Engineer: The target is the bacterial autoinducer 2 modifying protein LsrG.

Target sequence: MLIVHCNVHTTPDGVGAFKAASLANAEASRLEPGVEVFELIQSDEDPTVFCLVEHYTDPADLEFHKTQKHYLVWREAVADLMAEPRRTVKYHRV

Starting minibinder: QEVTISDLVRLYEFLKKKGYSREEIIEFLVAVIAQQFGGDEEEVEEYREELEEKIEYEELLERQ

In silico complex, binder last:
Amino acid sequence: MLIVHCNVHTTPDGVGAFKAASLANAEASRLEPGVEVFELIQSDEDPTVFCLVEHYTDPADLEFHKTQKHYLVWREAVADLMAEPRRTVKYHRV
Amino acid sequence: QEVTISDLVRLYEFLKKKGYSREEIIEFLVAVIAQQFGGDEEEVEEYREELEEKIEYEELLERQ
């Protein structure tokens, strides 16, 4: 089990568009055979702060995810909405 | 905070500049609309039509 947190800080005017693109990406990603969880969450303290919470059965399923059209579309759609580069952190279940 | 037509149009313009076709972009955006309305086909269709009308209007203005 690979767990990925994709932490994003949007521009103030990018909140709505980022949420829209990321919800579409999450819905499509949950249909991938190796994805157990794919959720967008937003900070209660700062509306510009989000995390995509992703659980993959195997590290290879993350690589497969990165080949999907919905991922590629998402990446290009949100590139200009981020105030700083996204920070992706990997975990394993203990 | 709900996704607005303006948010969807902004995403459309970004993806258009990246070379995606209108059909490819609308398909992606319909997934967003469907999630917001819980899969209600009538509401999804009405919202999709509004989005497409807004996109056509803005493209017409760009030609002037």
């Amino acid at each position: 089990m690979l767990i990925v947190h994709c932490n994003v800080h949007t521009t103030p005017d990018g909140v709505g568009a980022f949420k829209a693109a990321s919800l579409a990406n999450a819905e499509a990603s949950r249909l991938e055979p190796g994805v157990e969880v794919f959720e967008l969450i937003q900070s209660d303290e700062d509306p510009t702060v989000f995390c995509l919470v992703e659980h993959y059965t195997d590290p290879a399923d993350l690589e497969f995810h990165k080949t999907q059209k919905h991922y590629l579309v998402w990446r290009e759609a949100v590139a200009d909405l981020m105030a700083e580069p996204r920070r992706t952190v990997k975990y394993h279940r203990v | 905070q709900e996704v607005t037509i303006s948010d969807l149009v902004r995403l459309y313009e970004f993806l258009k500049k990246k070379g995606y076709s209108r059909e490819e972009i609308i398909e992606f955006l319909v997934a967003v609309i469907a999630q917001q309305f819980g899969g209600d086909e009538e509401e999804v269709e009405e919202y999709r039509e509004e989005l497409e009308e807004k996109i056509e209007y803005e493209e017409l203005l760009e030609r002037q």

Analyst: All structures and binding effects here are computed, not measured, and may be mistaken.

Engineer: My claim for the first trial is that L15R/Y20F binds better than the starting design. Agree or disagree?

Analyst: Disagree; it is predicted to bind worse. The binder gains a charge in helix 1 and loses a hydroxyl in the following loop. Neither version has a reliable pose, so contacts can't explain the decline.

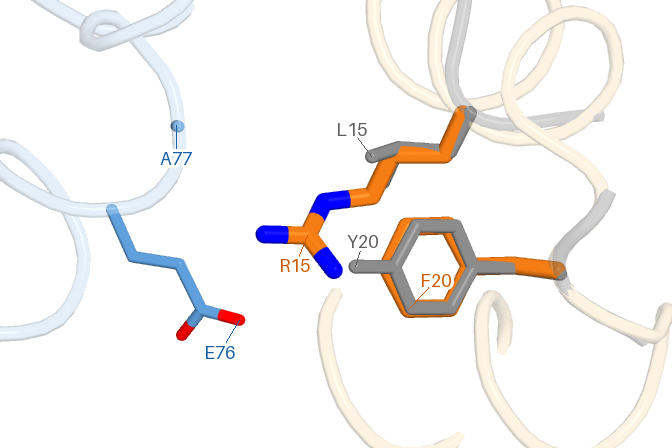
L15R/Y20F near target E76 and A77, with the old binder overlaid on the new pose, old side chains gray, new ones orange and target residues blue. Here and below, any dashes link polar atoms that lie close in one sampled model; the text goes by what most predictions agree on, which may be fewer bonds.

Engineer: Assess whether R10A damages binding.

Analyst: It does; predicted binding suffers. A long, positive side chain in helix 1 shrinks to a methyl group, but the binder's placement remains too uncertain to say what is lost.

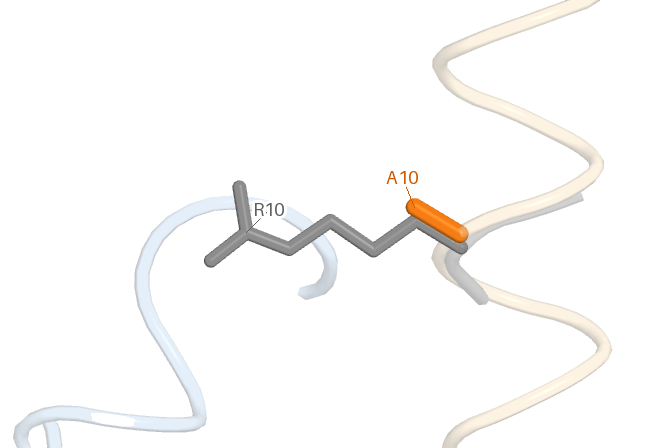
R10A, with the old binder overlaid on the new pose and no target residue close enough to draw.

Engineer: Would the binder do better or worse after Q35Y/L60A?

Analyst: Neither; it is expected to be similar. An aromatic ring in helix 2 and a smaller side chain in helix 3 leave the pose unresolved, so the starting design remains the current lead.

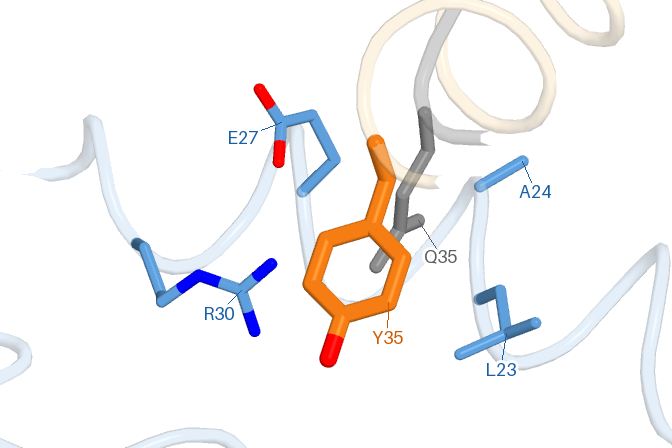
Q35Y near target L23, A24, E27 and R30.

Engineer: What happens if we go with L11F?

Analyst: Modelled binding gets weaker. This helix 1 position stays hydrophobic and grows bulkier, with no trustworthy contacts before or after to interpret.

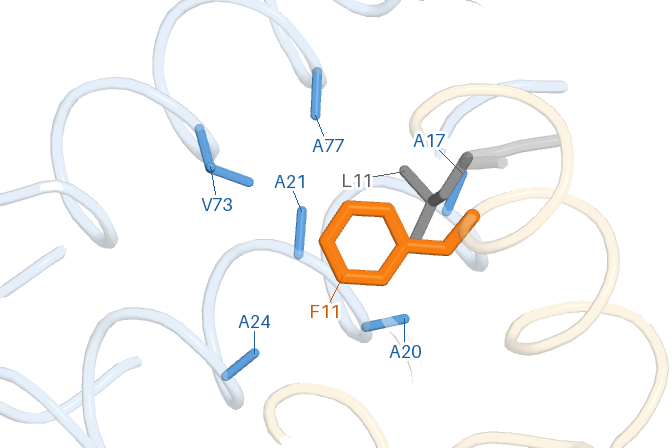
L11F near target A17, A20, A21 and A24.

Engineer: Could L11W/L15Y cost the binder some grip?

Analyst: Yes, the predicted grip loosens. Both helix 1 leucines become large aromatics, and the binder still finds no convincing placement. Neither mutation can be blamed separately.

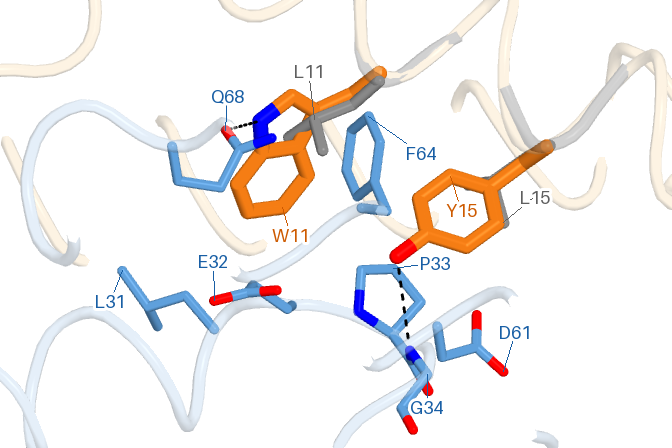
L11W/L15Y near target L31, E32, P33 and F64, with the old binder overlaid on the new pose.

Engineer: Is it correct that A31L outperforms the current lead?

Analyst: Correct, according to the prediction, and it is carried forward. A credible pose now appears, with the binder's L31 in helix 2 resting against target A24 and E27. Alanine leaves room on a helix surface, and leucine probably reaches far enough to fill it.

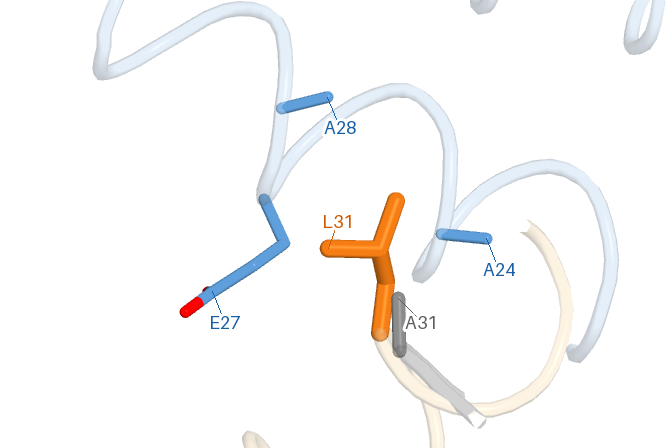
A31L beside target A24, E27 and A28.

Engineer: I claim F28M makes a better binder than the current lead. Do you agree?

Analyst: No, computed binding is about equal, so F28 stays. In helix 2, the binder's phenylalanine touches target A21, A24, H70, V73 and W74; methionine keeps only A24 and V73. Binder K18 also loses target E76, and binder L31 loses target A24. A flexible hydrophobic chain seems adequate here, though the thinner contacts don't explain the tie.

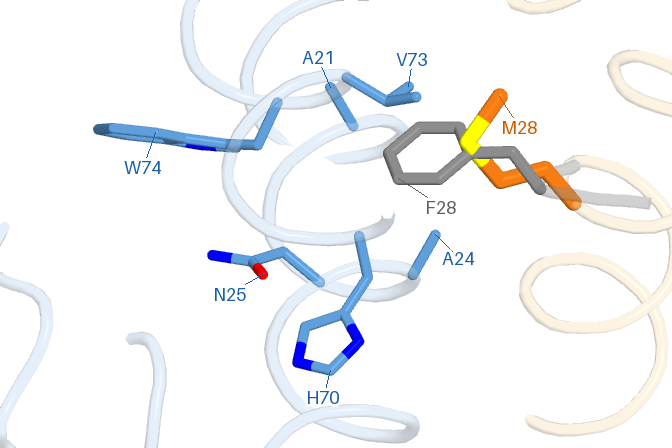
F28M among target A21, A24, H70, V73 and W74.

Engineer: Does D7A/F28H damage binding?

Analyst: It does; predicted binding suffers badly and the pose becomes unreliable. The binder's D7, in helix 1, gives up its place against target G16, while the ring at 28 turns polar. Histidine may suit that largely hydrophobic patch poorly, but either mutation could be responsible.

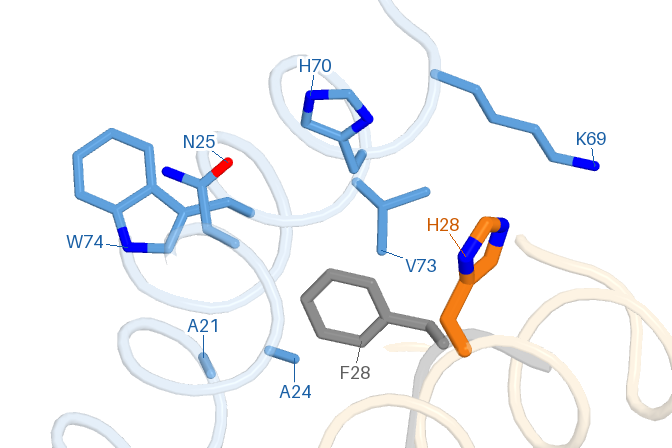
F28H near target A21, A24, V73 and W74, with the variant overlaid on the earlier design's pose.

Engineer: Better or worse after F28L alone?

Analyst: Worse, the prediction suggests, and no dependable pose remains. Since methionine is tolerated, aromaticity seems optional, yet hydrophobicity alone is insufficient. Perhaps the shorter, branched leucine can't settle between target A24 and V73 as the other two do.

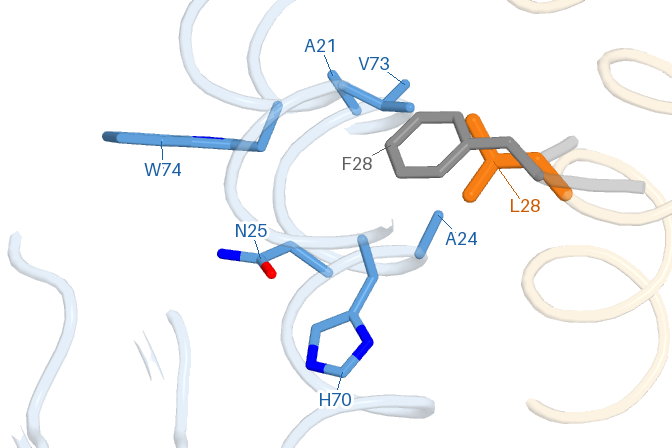
F28L near target A21, A24, V73 and W74.

Engineer: What does Q1Y/R10H do to binding?

Analyst: It is predicted to get much weaker, with no clear pose. In the current lead, the backbone of the binder's terminal Q1 hydrogen-bonds to target K19. Binder R10 lies against target D13, forming a salt bridge and a hydrogen bond to its backbone. The shorter, mostly neutral histidine probably can't substitute, although this trial doesn't isolate it.

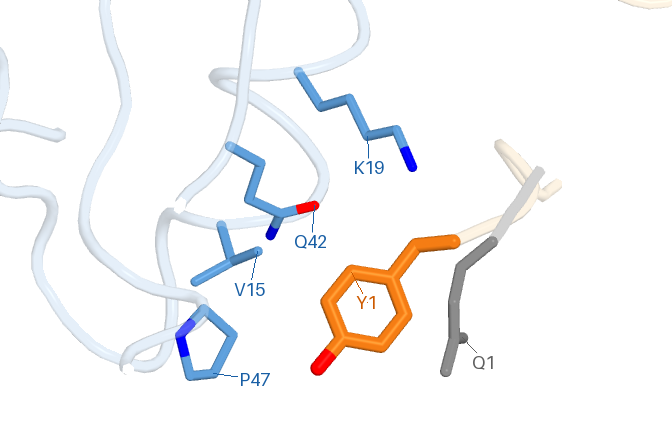
Q1Y near target V15, K19, Q42 and P47.

Engineer: Could E2P/Q35Y loosen the grip?

Analyst: No, the modelled grip tightens, and both mutations are kept. Binder position 2, in the opening loop, has no lasting target contact either way. Binder Y35 leans on target L23 as glutamine does, and binder V32 now joins it, while binder K18 loses target E76. The ring may cover that leucine better, but the credit belongs to the pair.

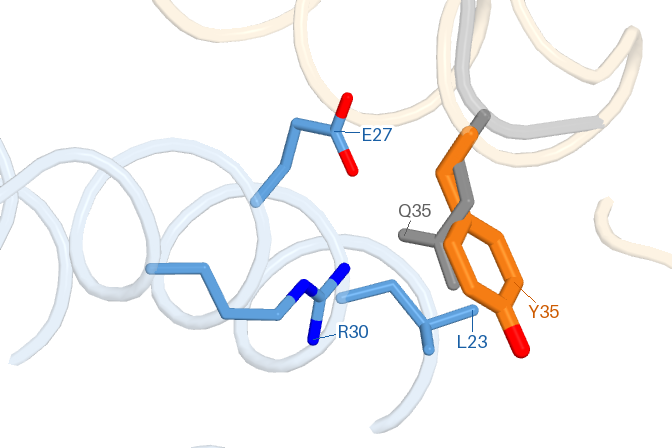
Q35Y beside target L23, E27 and R30.

Engineer: Is it right to say R10L/L15M outperforms the current lead?

Analyst: No, it is predicted to underperform. Binder L10 touches target A17 but can't make arginine's salt bridge or hydrogen bond with target D13. At binder position 15, methionine retains target A77 and loses V73. The salt bridge from binder E24 to target K69 also goes, as does binder L31's contact with target A28. Losing the D13 pairing is a plausible cause among several.

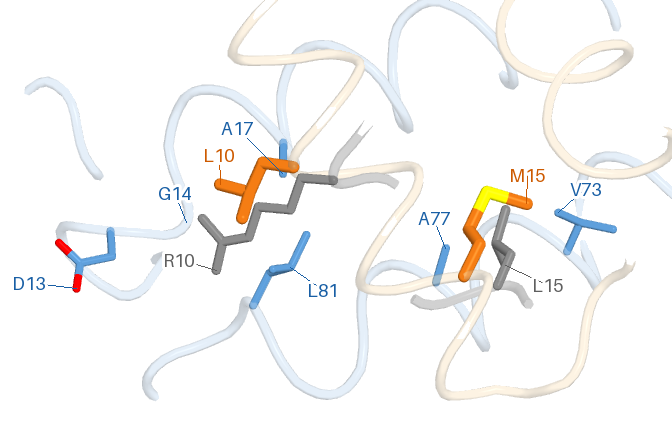
R10L/L15M near target D13, A17, V73 and A77.

Engineer: Next claim: E45R beats the current lead. Agree or disagree?

Analyst: Agree; it is expected to bind better, and it is kept. This reverses a charge in the binder's helix 3, where neither side chain consistently touches the target. The contacts don't account for the gain.

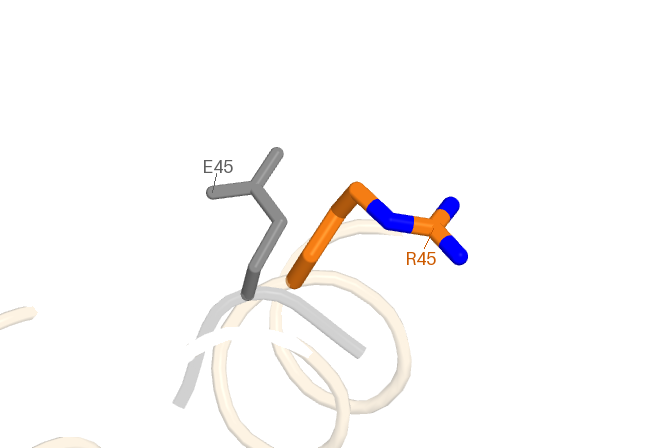
E45R, with no target residue close enough to draw.

Engineer: Assess whether L11F harms binding in this background.

Analyst: It does; computed binding falls sharply and the pose is no longer dependable. The binder's L11 sits against target A17, A20 and A21. Leucine apparently fits the space those alanines leave, whereas a rigid ring may force the helices apart. That would also fit the earlier declines with aromatics here.

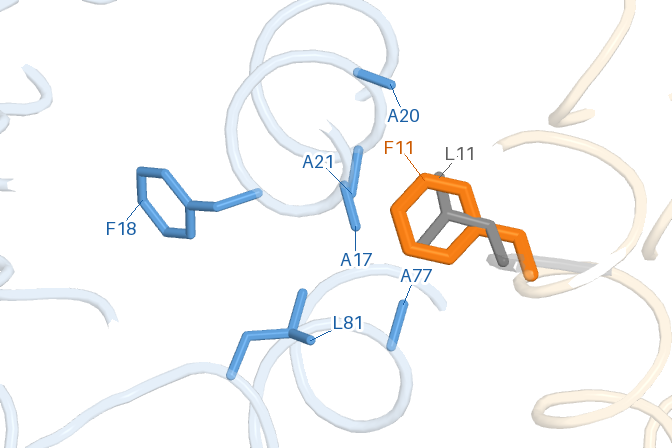
L11F near target A17, A20 and A21.

Engineer: Would the binder hold the target more or less tightly after Y35N?

Analyst: Less tightly, as modelled. The binder's asparagine still touches target L23 and adds a hydrogen bond to target E27, but binder V32 loses L23. An exposed hydrogen bond competes with water and may not repay the loss of tyrosine's broad surface.

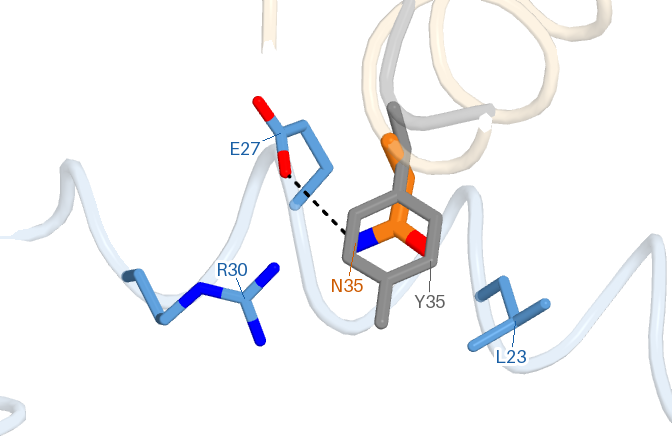
Y35N beside target L23, E27 and R30.

Engineer: What happens with V32A?

Analyst: Predicted binding improves greatly, making this the current lead. In helix 2, the binder's valine contacts target A20, L23 and A24; alanine keeps A20 and A24. Meanwhile binder A34 gains target E27, and binder Y35 gains target A26 and E27. Valine may act as a spacer, so trimming it lets the neighbors close in. Alanine also favors a helix.

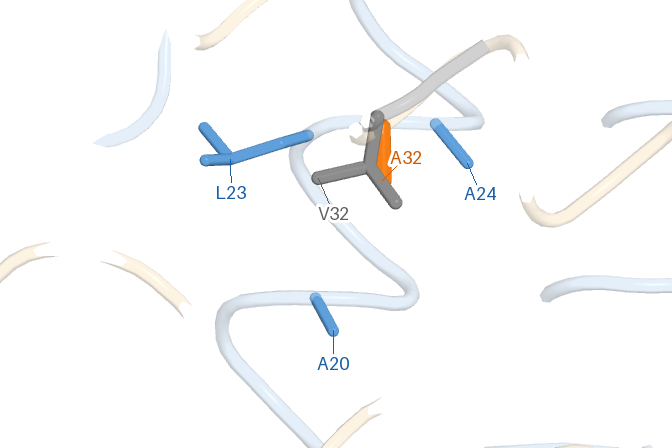
V32A facing target A20, L23 and A24.

Engineer: Could Y35L cost some grip?

Analyst: Yes, the expected grip loosens a great deal. The binder's tyrosine spans target L23, A26, E27 and R30 and hydrogen-bonds to R30; leucine reaches only L23. Binder R10 and E27 lose their salt bridges to target D13 and K69 respectively, and binder A34 loses target E27, though binder E24 now touches K69. With asparagine also falling short, the ring's reach seems to matter.

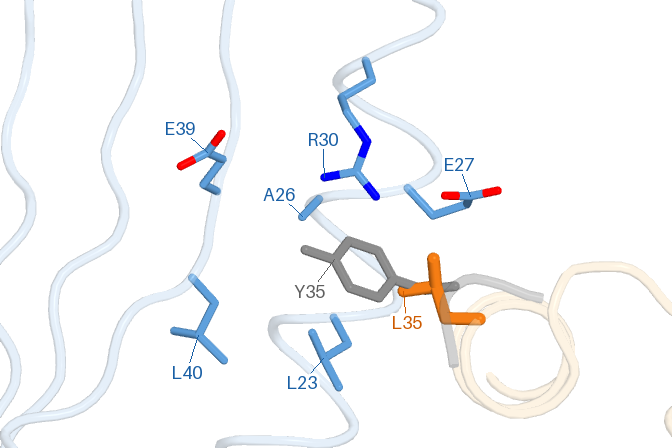
Y35L near target L23, A26, E27 and R30.

Engineer: Is it correct that Q1S/I25A outperforms the current lead?

Analyst: Correct; it is predicted to bind better, and both mutations stay. Binder S1 hydrogen-bonds to target K19, as Q1 does through its backbone, while position 25 in helix 2 has no persistent target contact either way. Binder K18 gains a salt bridge to target D80, but binder L11, L15 and E24 lose target A17, V73 and K69 respectively. This mixed exchange doesn't clearly explain the gain or single out either mutation.

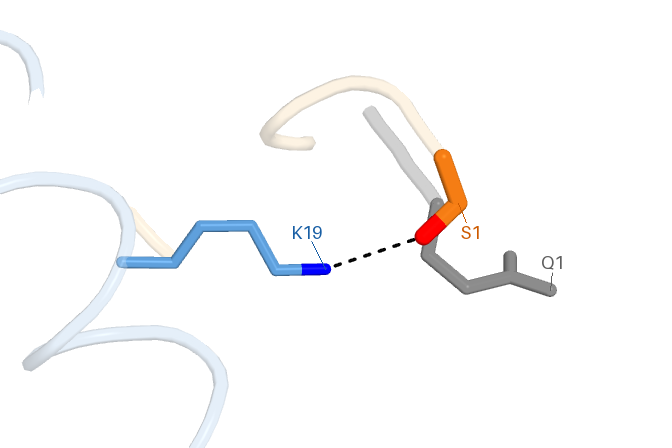
Q1S beside target K19.

Engineer: Which design is best overall?

Analyst: That one, carrying Q1S/E2P/I25A/A31L/V32A/Q35Y/E45R. It has a confidently modelled interface and is predicted to bind far better than the start.

Final sequence: SPVTISDLVRLYEFLKKKGYSREEAIEFLVLAIAYQFGGDEEEVREYREELEEKIEYEELLERQ

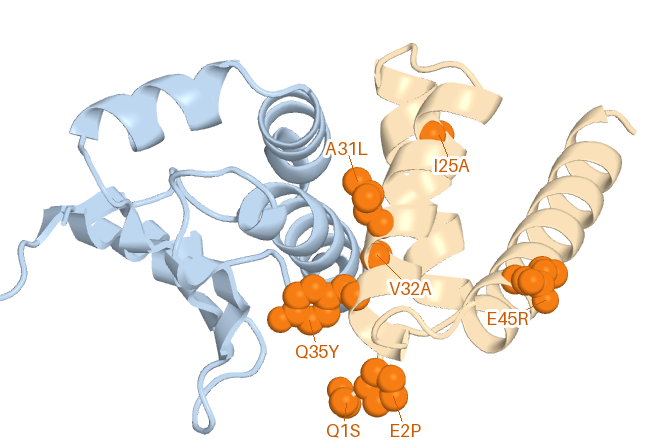
The final complex, with the target pale blue, the binder pale orange and side chains that differ from the start as orange spheres.

Engineer: So what does this target want from a binder?

Analyst: The predictions favor hydrophobic side chains sized to fit its alanine-rich helices. Binder L11 covers target A20 and A21, and binder F28 bridges target A21 and A24 to V73 and W74, with methionine a tolerable substitute. Position 31 favors leucine against target A24, E27 and A28, position 32 a small alanine against A20 and A24, and position 35 a broad tyrosine across L23, A26 and E27. Binder F14, L15 and Y20 extend the surface to target L81, A77 and V73 respectively.

Around that core, binder R10 pairs with target D13, binder K18 with target D80 and binder E27 with target K69, while binder S1 hydrogen-bonds to target K19. Of these, only R10 is replaced on its own in a trial, and every variant lacking it is predicted to bind worse.

The predictions argue against aromatics at binder position 11, leucine at 28, valine at 32, and leucine or asparagine at 35. Both enlarging and trimming a side chain can help, depending on the room the target leaves.